# Reading an antibody interface with a SUKH-1 protein

The target is an SMI1/KNR4 family (SUKH-1) protein from Pseudomonadota, possibly a single domain of it.

Target sequence: MEYHLTEGQLNGPAEVSAVDGLSTHLGVALPDSYIEFLKKHDGGEGFIRDSYIVFWKAEEIIDFNREYEVETYAPGIFLFASDGGGEGYGFDTEDAALPIVRIPFIGVERKYAISVASDIPDLFARLADRNEWPE

The binder is an antibody Fv with a heavy chain (HC) and a light chain (LC).

Starting design: VH: EVQLVQSGAEVKKPGSSVKVSCKASGGSFRRSLISWVRQAPGQGLEWMGGIIILLGKINYAQKFQGRVTITADESTSTAYMELSSLRSEDTAVYYCARLVSDGGKREISWGQGTLVTVSS VL: NFMLTQPHSVSESPGKTVTISCTRSSGNIESSEVYWYQQRPGSAPTTVIYRDDKRPSGVPDRFSGSIDSSSNSASLTISGLKTEDEADYYCQSIENKNFIWVFGGGTKLTVL

Computed backbone of the complex, before any changes:
Amino acid sequence: MEYHLTEGQLNGPAEVSAVDGLSTHLGVALPDSYIEFLKKHDGGEGFIRDSYIVFWKAEEIIDFNREYEVETYAPGIFLFASDGGGEGYGFDTEDAALPIVRIPFIGVERKYAISVASDIPDLFARLADRNEWPE
Amino acid sequence: EVQLVQSGAEVKKPGSSVKVSCKASGGSFRRSLISWVRQAPGQGLEWMGGIIILLGKINYAQKFQGRVTITADESTSTAYMELSSLRSEDTAVYYCARLVSDGGKREISWGQGTLVTVSS
Amino acid sequence: NFMLTQPHSVSESPGKTVTISCTRSSGNIESSEVYWYQQRPGSAPTTVIYRDDKRPSGVPDRFSGSIDSSSNSASLTISGLKTEDEADYYCQSIENKNFIWVFGGGTKLTVL
């Protein structure tokens, strides 16, 4: 699977130790598609068609989730990216399918999480559709 | 306890600029969204712009784009709003307001307001 | 971009109940938190409801907030009206993508 951003770039591969450390710290298995993504790209930022996205580096993810107090306000959500503005993307680990949700940074709470994609390839496909997310 | 203390009232001439400060105490400044809101005499509340401190992301209301600058200084826990090219219709009370999480309470607190009078 | 519409004014007698509506023009009212502010003349706004239906410390329990998904609206309800409740009331929500604060136009409450 090839991933491509415009007006920006995806980074090179994450360190194996950072990916392993992330899975160990979370205590849950990360989705296979995300592990494969990190093995190719340790974050990056740019556009998928008209949609901006900032994928965080593996070593940054734990700190961002801690700073937003995600475990306190939206337990089970694990953020891995932002839209470059006021919303983030995360996995919902309370669902065995580990769907990708979109959630506001200002008002982080499970009731505001909206399922937007099934996995990383599906997220890219949906962002390339040029439609804004439904509200 | 979260408190916001703004700089004092100012009288300005048309064409000049004003910079209002907003010092925050209590809660995490870094986790704050700070917005600037103004209220002209007899009018409602008008959002001017805001900053998400942690992300360093700033956005402005379209009406003020090009005239307003919002900044923050984490070392002093102070946000600033500067409005340039002042006109008489910019006469208003300028508020900072802070959304911050503290102990499971995600609340908005308001500064006391700063009256800016623009007159010739 | 959405708007929040409030009635311009409401009035009711002491001891009665008033409800102030806040209708969102597009998107879902449930997409973001709704806040309510009370503003007395010459004073800064103060929060009376946060996160849809929660009261800050010190706000009397006769103030309540609610969300109605079917009408795409939020409501502030004040029971047992007192003369000191006479003020302007604003609803506010957030356009999440751009963290834009959207205020309603405000409602002047008169307690007769």
């Amino acid at each position: 699977m090839e991933y491509h951003l415009t007006e920006g770039q995806l980074n090179g591969p994450a360190e194996v130790s950072a990916v392993d450390g992330l899975s160990t710290h979370l205590g849950v298995a990360l989705p296979d598609s995300y592990i494969e993504f990190l093995k190719k790209h340790d974050g990056g930022e740019g556009f998928i068609r008209d949609s901006y996205i900032v994928f965080w580096k593996a070593e940054e993810i734990i700190d961002f989730n801690r700073e937003y107090e995600v475990e306190t306000y939206a337990p089970g959500i694990f953020l891995f990216a932002s839209d470059g503005g006021g919303e983030g993307y995360g996995f919902d680990t309370e669902d065995a399918a580990l769907p990708i949700v979109r959630i506001p940074f200002i008002g982080v709470e499970r009731k505001y999480a909206i399922s937007v994609a099934s996995d990383i390839p599906d997220l890219f496909a949906r962002l390339a559709d040029r439609n804004e997310w439904p509200e | 306890e979260v408190q916001l203390v703004q700089s004092g009232a100012e009288v300005k001439k048309p064409g000049s600029s004003v910079k209002v400060s907003c010092k925050a105490s209590g809660g995490s400044f870094r986790r704050s969204l700070i917005s600037w809101v103004r209220q002209a005499p007899g009018q409602g509340l008008e959002w001017m712009g805001g900053i998400i401190i942690l992300l360093g992301k700033i956005n402005y209301a379209q009406k003020f784009q090009g005239r307003v600058t919002i900044t923050a200084d984490e070392s002093t826990s102070t946000a600033y709003m500067e409005l340039s090219s002042l006109r008489s219709e910019d006469t208003a009370v300028y508020y900072c307001a802070r959304l911050v999480s503290d102990g499971g309470k995600r609340e908005i607190s308001w500064g006391q307001g700063t009256l800016v009078t623009v007159s010739s | 971009n959405f708007m929040l519409t409030q009635p311009h004014s409401v009035s009711e007698s002491p001891g009665k109940t008033v409800t102030i509506s806040c209708t969102r023009s597009s998107g879902n009212i449930e997409s973001s938190e709704v806040y309510w502010y009370q503003q007395r003349p010459g004073s800064a706004p103060t929060t009376v409801i946060y996160r849809d239906d929660k009261r800050p410390s010190g706000v009397p329990d006769r103030f309540s907030g609610s969300i109605d998904s079917s009408s795409n609206s939020a409501s502030l309800t004040i029971s047992g009206l007192k003369t000191e409740d006479e003020a302007d009331y604003y609803c506010q929500s957030i356009e999440n993508k751009n963290f834009i604060w959207v205020f309603g136009g405000g409602t002047k409450l008169t307690v007769l």

The site combines helical residues, including E67, Y68, Y73 and Y112, with loops spanning D83 to G86 and F105 to E109. Binder residues carry an HC or LC label, target residues carry none, and numbering is sequential along each chain. All structures and binding effects here come from computer models, not measurements.

## Mutant 1

Problem: HC L54 rests against E67 and Y68, LC S31 grazes Y112, and LC R51 forms a salt bridge with E109. What follows from HC L54T, LC S31T and LC R51L?

Solution: The predicted effect is strongly negative, and the start remains the running best. No reliable pose emerges. Lost hydrophobic packing or a lost charge pair could be responsible.

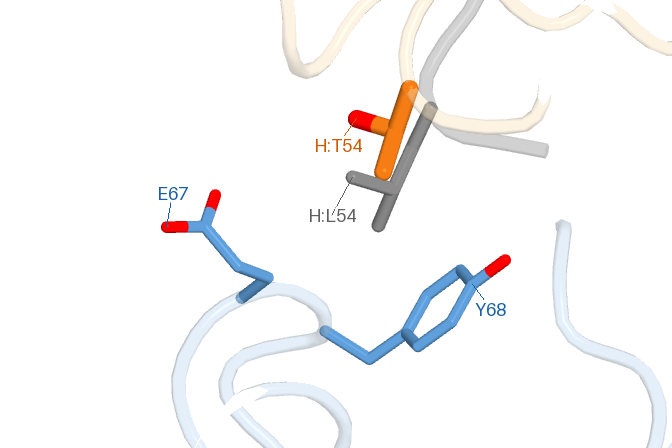
HC L54T overlaid on the earlier pose near E67 and Y68, with the old side chain gray, the new one orange and target residues blue. These views use one predicted model apiece and draw its polar contacts as dashes; the text follows the consensus of the predictions, so the two can differ.

## Mutant 2

Problem: LC D52 forms a salt bridge with K111. How does LC D52M fare?

Solution: It is predicted to be very damaging and is dropped. Its placement is uncertain, but methionine cannot balance a lysine's charge, which suggests the bridge matters.

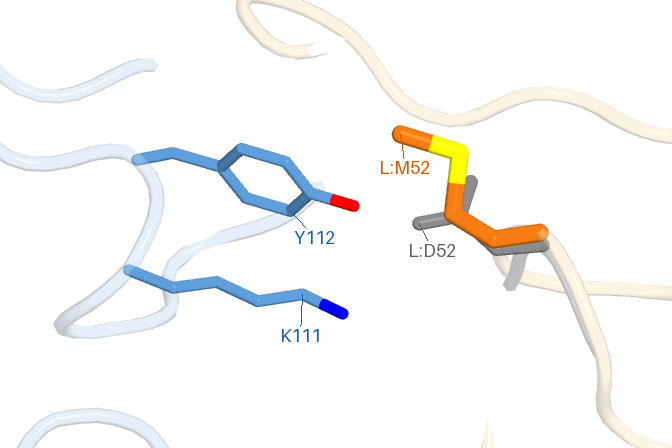
LC D52M overlaid on the earlier pose near K111 and Y112.

## Mutant 3

Problem: HC L55 contacts Y68 and F105, while HC S101 hydrogen-bonds to E69. What do HC L55I and HC S101N do?

Solution: The pair is predicted to be harmless, but offers no gain and is not kept. HC I55 meets F64 and F105, HC N101 meets Y73, and HC I52 leaves I106. These exchanges may cancel out.

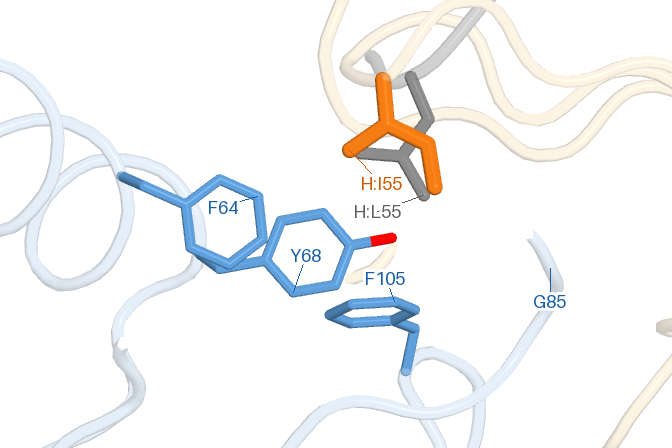
HC L55I with F64, Y68, G85 and F105.

## Mutant 4

Problem: The HC G104 backbone hydrogen-bonds to Y73, and LC K97 shares a backbone hydrogen bond with G86. HC R106 touches Y73 and G107, bonds to the V108 backbone and pairs with E109. What about HC G104D, HC R106Y and LC K97G?

Solution: This mutant underperforms in silico and is set aside. It has no dependable pose, though removing a positive charge and adding a negative one near E109 is plausibly unfavorable.

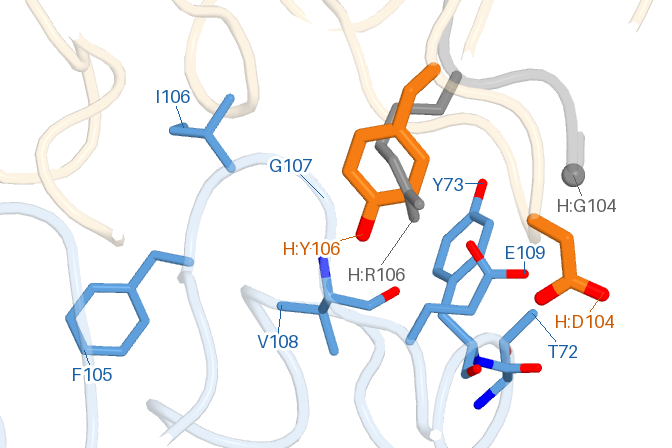
HC R106Y and HC G104D overlaid on the earlier pose near Y73, G107, V108 and E109.

## Mutant 5

Problem: HC K57 lies against G84, and HC S101 bonds to E69. What happens with HC K57T and HC S101N?

Solution: The predicted effect is strongly positive, making this the running best. HC T57 sits against G85, HC N101 makes only glancing contacts, and the HC D102 backbone bonds to Y73. HC I52 loses I106, and HC R106 loses its V108 bond. Compact threonine may suit the glycine-rich loop. Mutant 3 hints that asparagine is insufficient, but neither swap is tested alone.

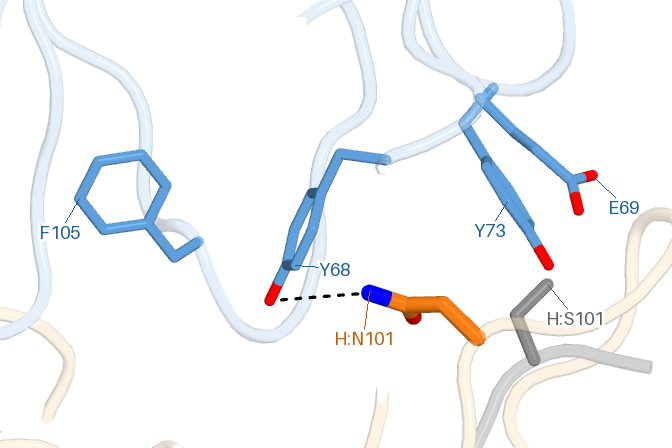
HC S101N with Y68, E69, Y73 and F105.

## Mutant 6

Problem: LC N96 leans on E87 and P104. What does LC N96W change?

Solution: The swap is predicted to be helpful and joins the running best. Tryptophan spans P104, I106, G107 and Y112, probably burying more nonpolar surface. Elsewhere, HC I52 regains I106, HC N101 bonds to the I106 backbone, and LC E33 bonds to Y112.

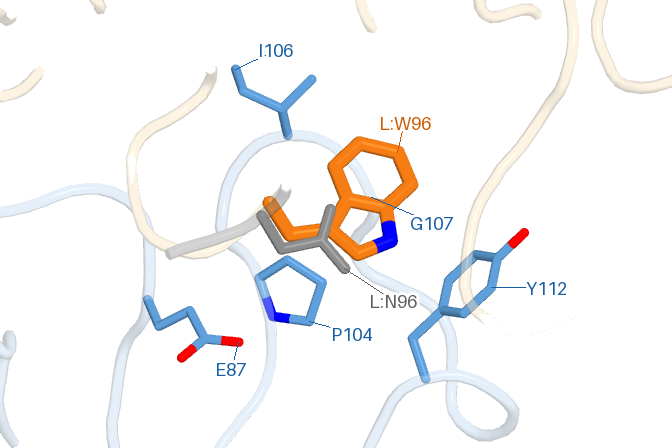
LC N96W with E87, P104, I106, G107 and Y112.

## Mutant 7

Problem: HC L99 presses against I106. How does HC L99Y compare?

Solution: It is predicted to be harmful, so leucine stays. Tyrosine still meets I106, but hydrogen bonds from HC N101 to I106 and LC S32 to Y112 disappear. The bulkier ring may nudge its neighbors out of position.

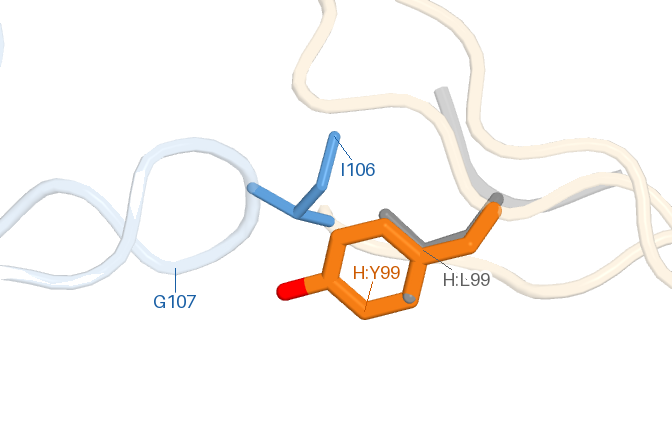
HC L99Y with I106 and G107.

## Mutant 8

Problem: The HC G104 backbone bonds to Y73. LC E33 touches and hydrogen-bonds to Y112, near the similarly charged E109. What comes of HC G104W with LC E33W?

Solution: The pair underperforms badly in silico and is discarded. LC W33 keeps the Y112 bond and reaches I106 and G107, but HC W104 only brushes Y73, and the two hydrogen bonds lost in mutant 7 vanish again. Despite some new contacts elsewhere, two large rings may distort the fit.

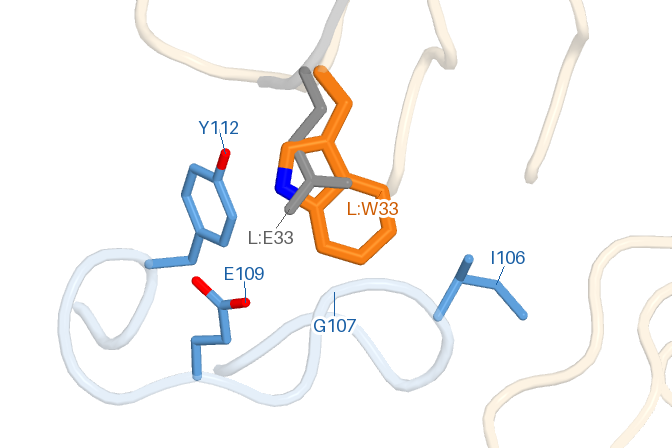
LC E33W with I106, G107, E109 and Y112.

## Mutant 9

Problem: HC I52 contacts I106, HC L55 contacts F105, and LC F99 covers G85 and G86. Where do HC I52L, HC L55I and LC F99T lead?

Solution: Together they are predicted to be advantageous, and all enter the running best. HC L52 retains I106, HC I55 adds F64, and LC T99 just skims G86. HC R30 gains a salt bridge with D63, and HC R31 bonds to the E67 backbone. Repacking may seat the HC better against these helical residues, though no single swap can take credit.

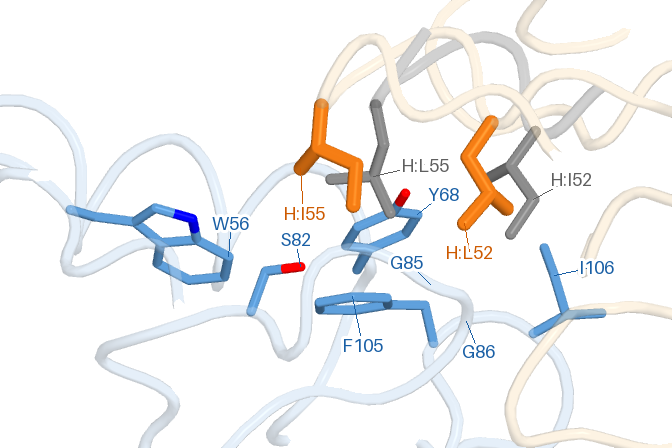
HC I52L and HC L55I with target residues including Y68, F105 and I106.

## Mutant 10

Problem: HC R30 pairs with D63 and E67, the HC G104 backbone bonds to Y73, and LC R51 pairs with E109 near K111. What results from HC R30Y, HC G104L and LC R51Q?

Solution: The predicted effect is negative, leaving the running best unchanged. HC L104 lies against Y73 and E109, but HC Y30 has no lasting contact and LC Q51 scarcely reaches E109. The missing salt bridges probably outweigh the added packing.

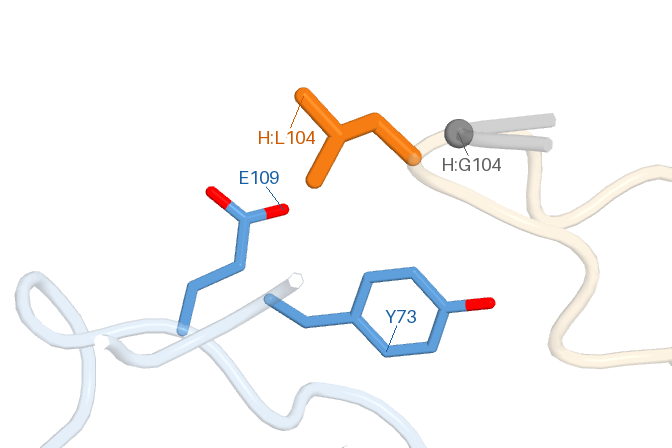
HC G104L with Y73 and E109.

## Mutant 11

Problem: HC L52 touches I106. HC R106 lies along I106 and G107, bonds to the I106 backbone and pairs with E109. How do HC L52V and HC R106G fare?

Solution: They are predicted to be highly damaging and are rejected. Without a trustworthy pose, losing arginine's varied contacts is only a likely explanation, and the shorter valine may contribute.

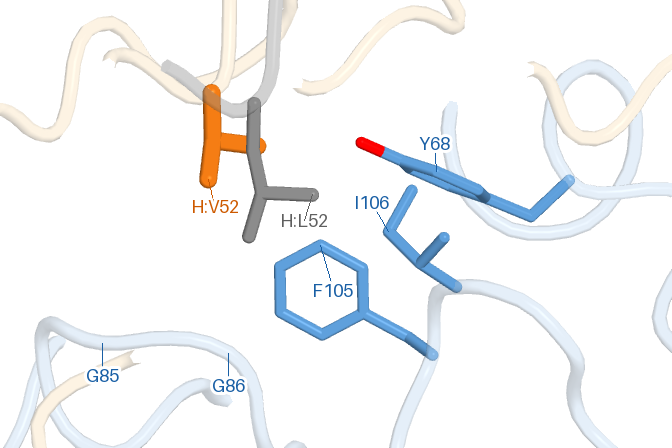
HC L52V with Y68, G85, G86, F105 and I106.

## Mutant 12

Problem: HC D102 grazes Y73, the HC G104 backbone bonds to it, and LC W96 covers E87, P104, I106, G107 and Y112. What about HC D102A, HC G104A and LC W96R?

Solution: The trio is predicted to be tolerated, roughly matching the running best without replacing it. HC A102 brushes E69 and F105, and HC A104 rests on Y73. LC R96 contacts P104 and Y112, adding a Y112 hydrogen bond that may help offset several lost contacts with I106.

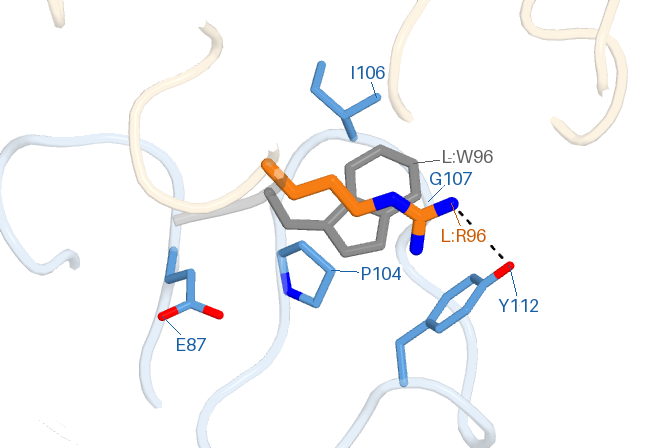
LC W96R with E87, P104, I106, G107 and Y112.

## Mutant 13

Problem: LC S31 lightly contacts Y112, and LC R51 pairs with E109 near K111. What do LC S31I and LC R51K do?

Solution: The predicted effect is neutral, and the running best stands. LC I31 remains peripheral, and HC G103 loses its backbone bond to Y73. LC K51 preserves the salt bridge, suggesting that either positive side chain serves.

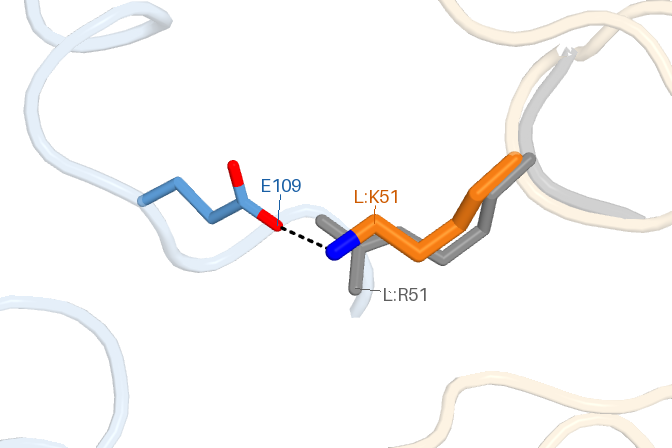
LC R51K with E109.

## Mutant 14

Problem: HC R30 pairs with D63 and E67, HC L54 contacts F64, E67 and Y68, and LC W96 covers the patch around P104. What follows from HC R30Y, HC L54F and LC W96F?

Solution: The combination is predicted to be very harmful and is not adopted. HC Y30 merely grazes Y68, HC F54 loses E67, and LC F96 loses E87 and G107. As in mutant 10, lost salt bridges are a plausible cause, but the swaps cannot be separated.

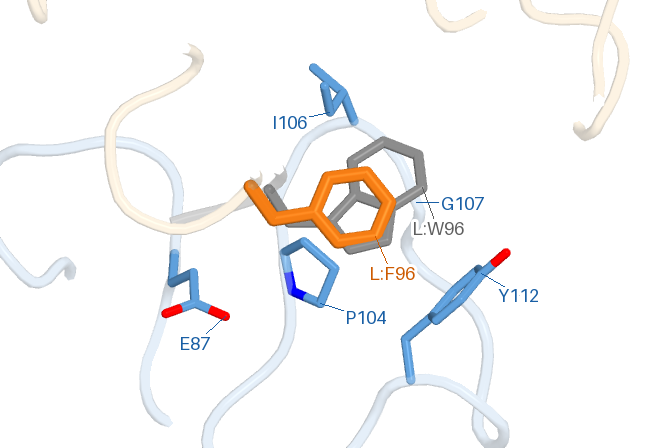
LC W96F with E87, P104, I106, G107 and Y112.

## What the target asks of a binder

The overall best is mutant 9, which far outperforms the start in silico and has a confidently modelled interface. It carries HC I52L, HC L55I, HC K57T, HC S101N, LC N96W and LC F99T.

Final design: VH: EVQLVQSGAEVKKPGSSVKVSCKASGGSFRRSLISWVRQAPGQGLEWMGGILILIGTINYAQKFQGRVTITADESTSTAYMELSSLRSEDTAVYYCARLVNDGGKREISWGQGTLVTVSS VL: NFMLTQPHSVSESPGKTVTISCTRSSGNIESSEVYWYQQRPGSAPTTVIYRDDKRPSGVPDRFSGSIDSSSNSASLTISGLKTEDEADYYCQSIEWKNTIWVFGGGTKLTVL

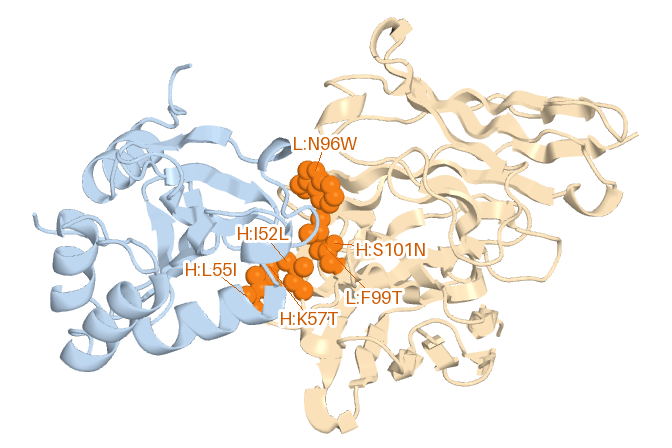
The final complex, with the target pale blue, the binder pale orange and side chains that differ from the start as orange spheres.

The predictions favor an aliphatic center: HC L33, HC L52 and HC L99 around I106, with HC L54 and HC I55 against the patch formed by F64, Y68 and F105. Beside it, they favor a large side chain reaching P104 and Y112, with LC W96 the best supported. Small polar residues fit nearby, HC T57 against G85 and HC N101 between Y73 and the I106 backbone.

Around this center, the models favor complementary charges: HC R30 for D63 and E67, HC R106 and a basic residue at LC position 51 for E109, and LC D52 for K111. They argue against removing these charges or placing tyrosine at HC position 99. Bulky or acidic replacements for HC G104 also look risky, although, like most of the charge removals, they appear only alongside other swaps.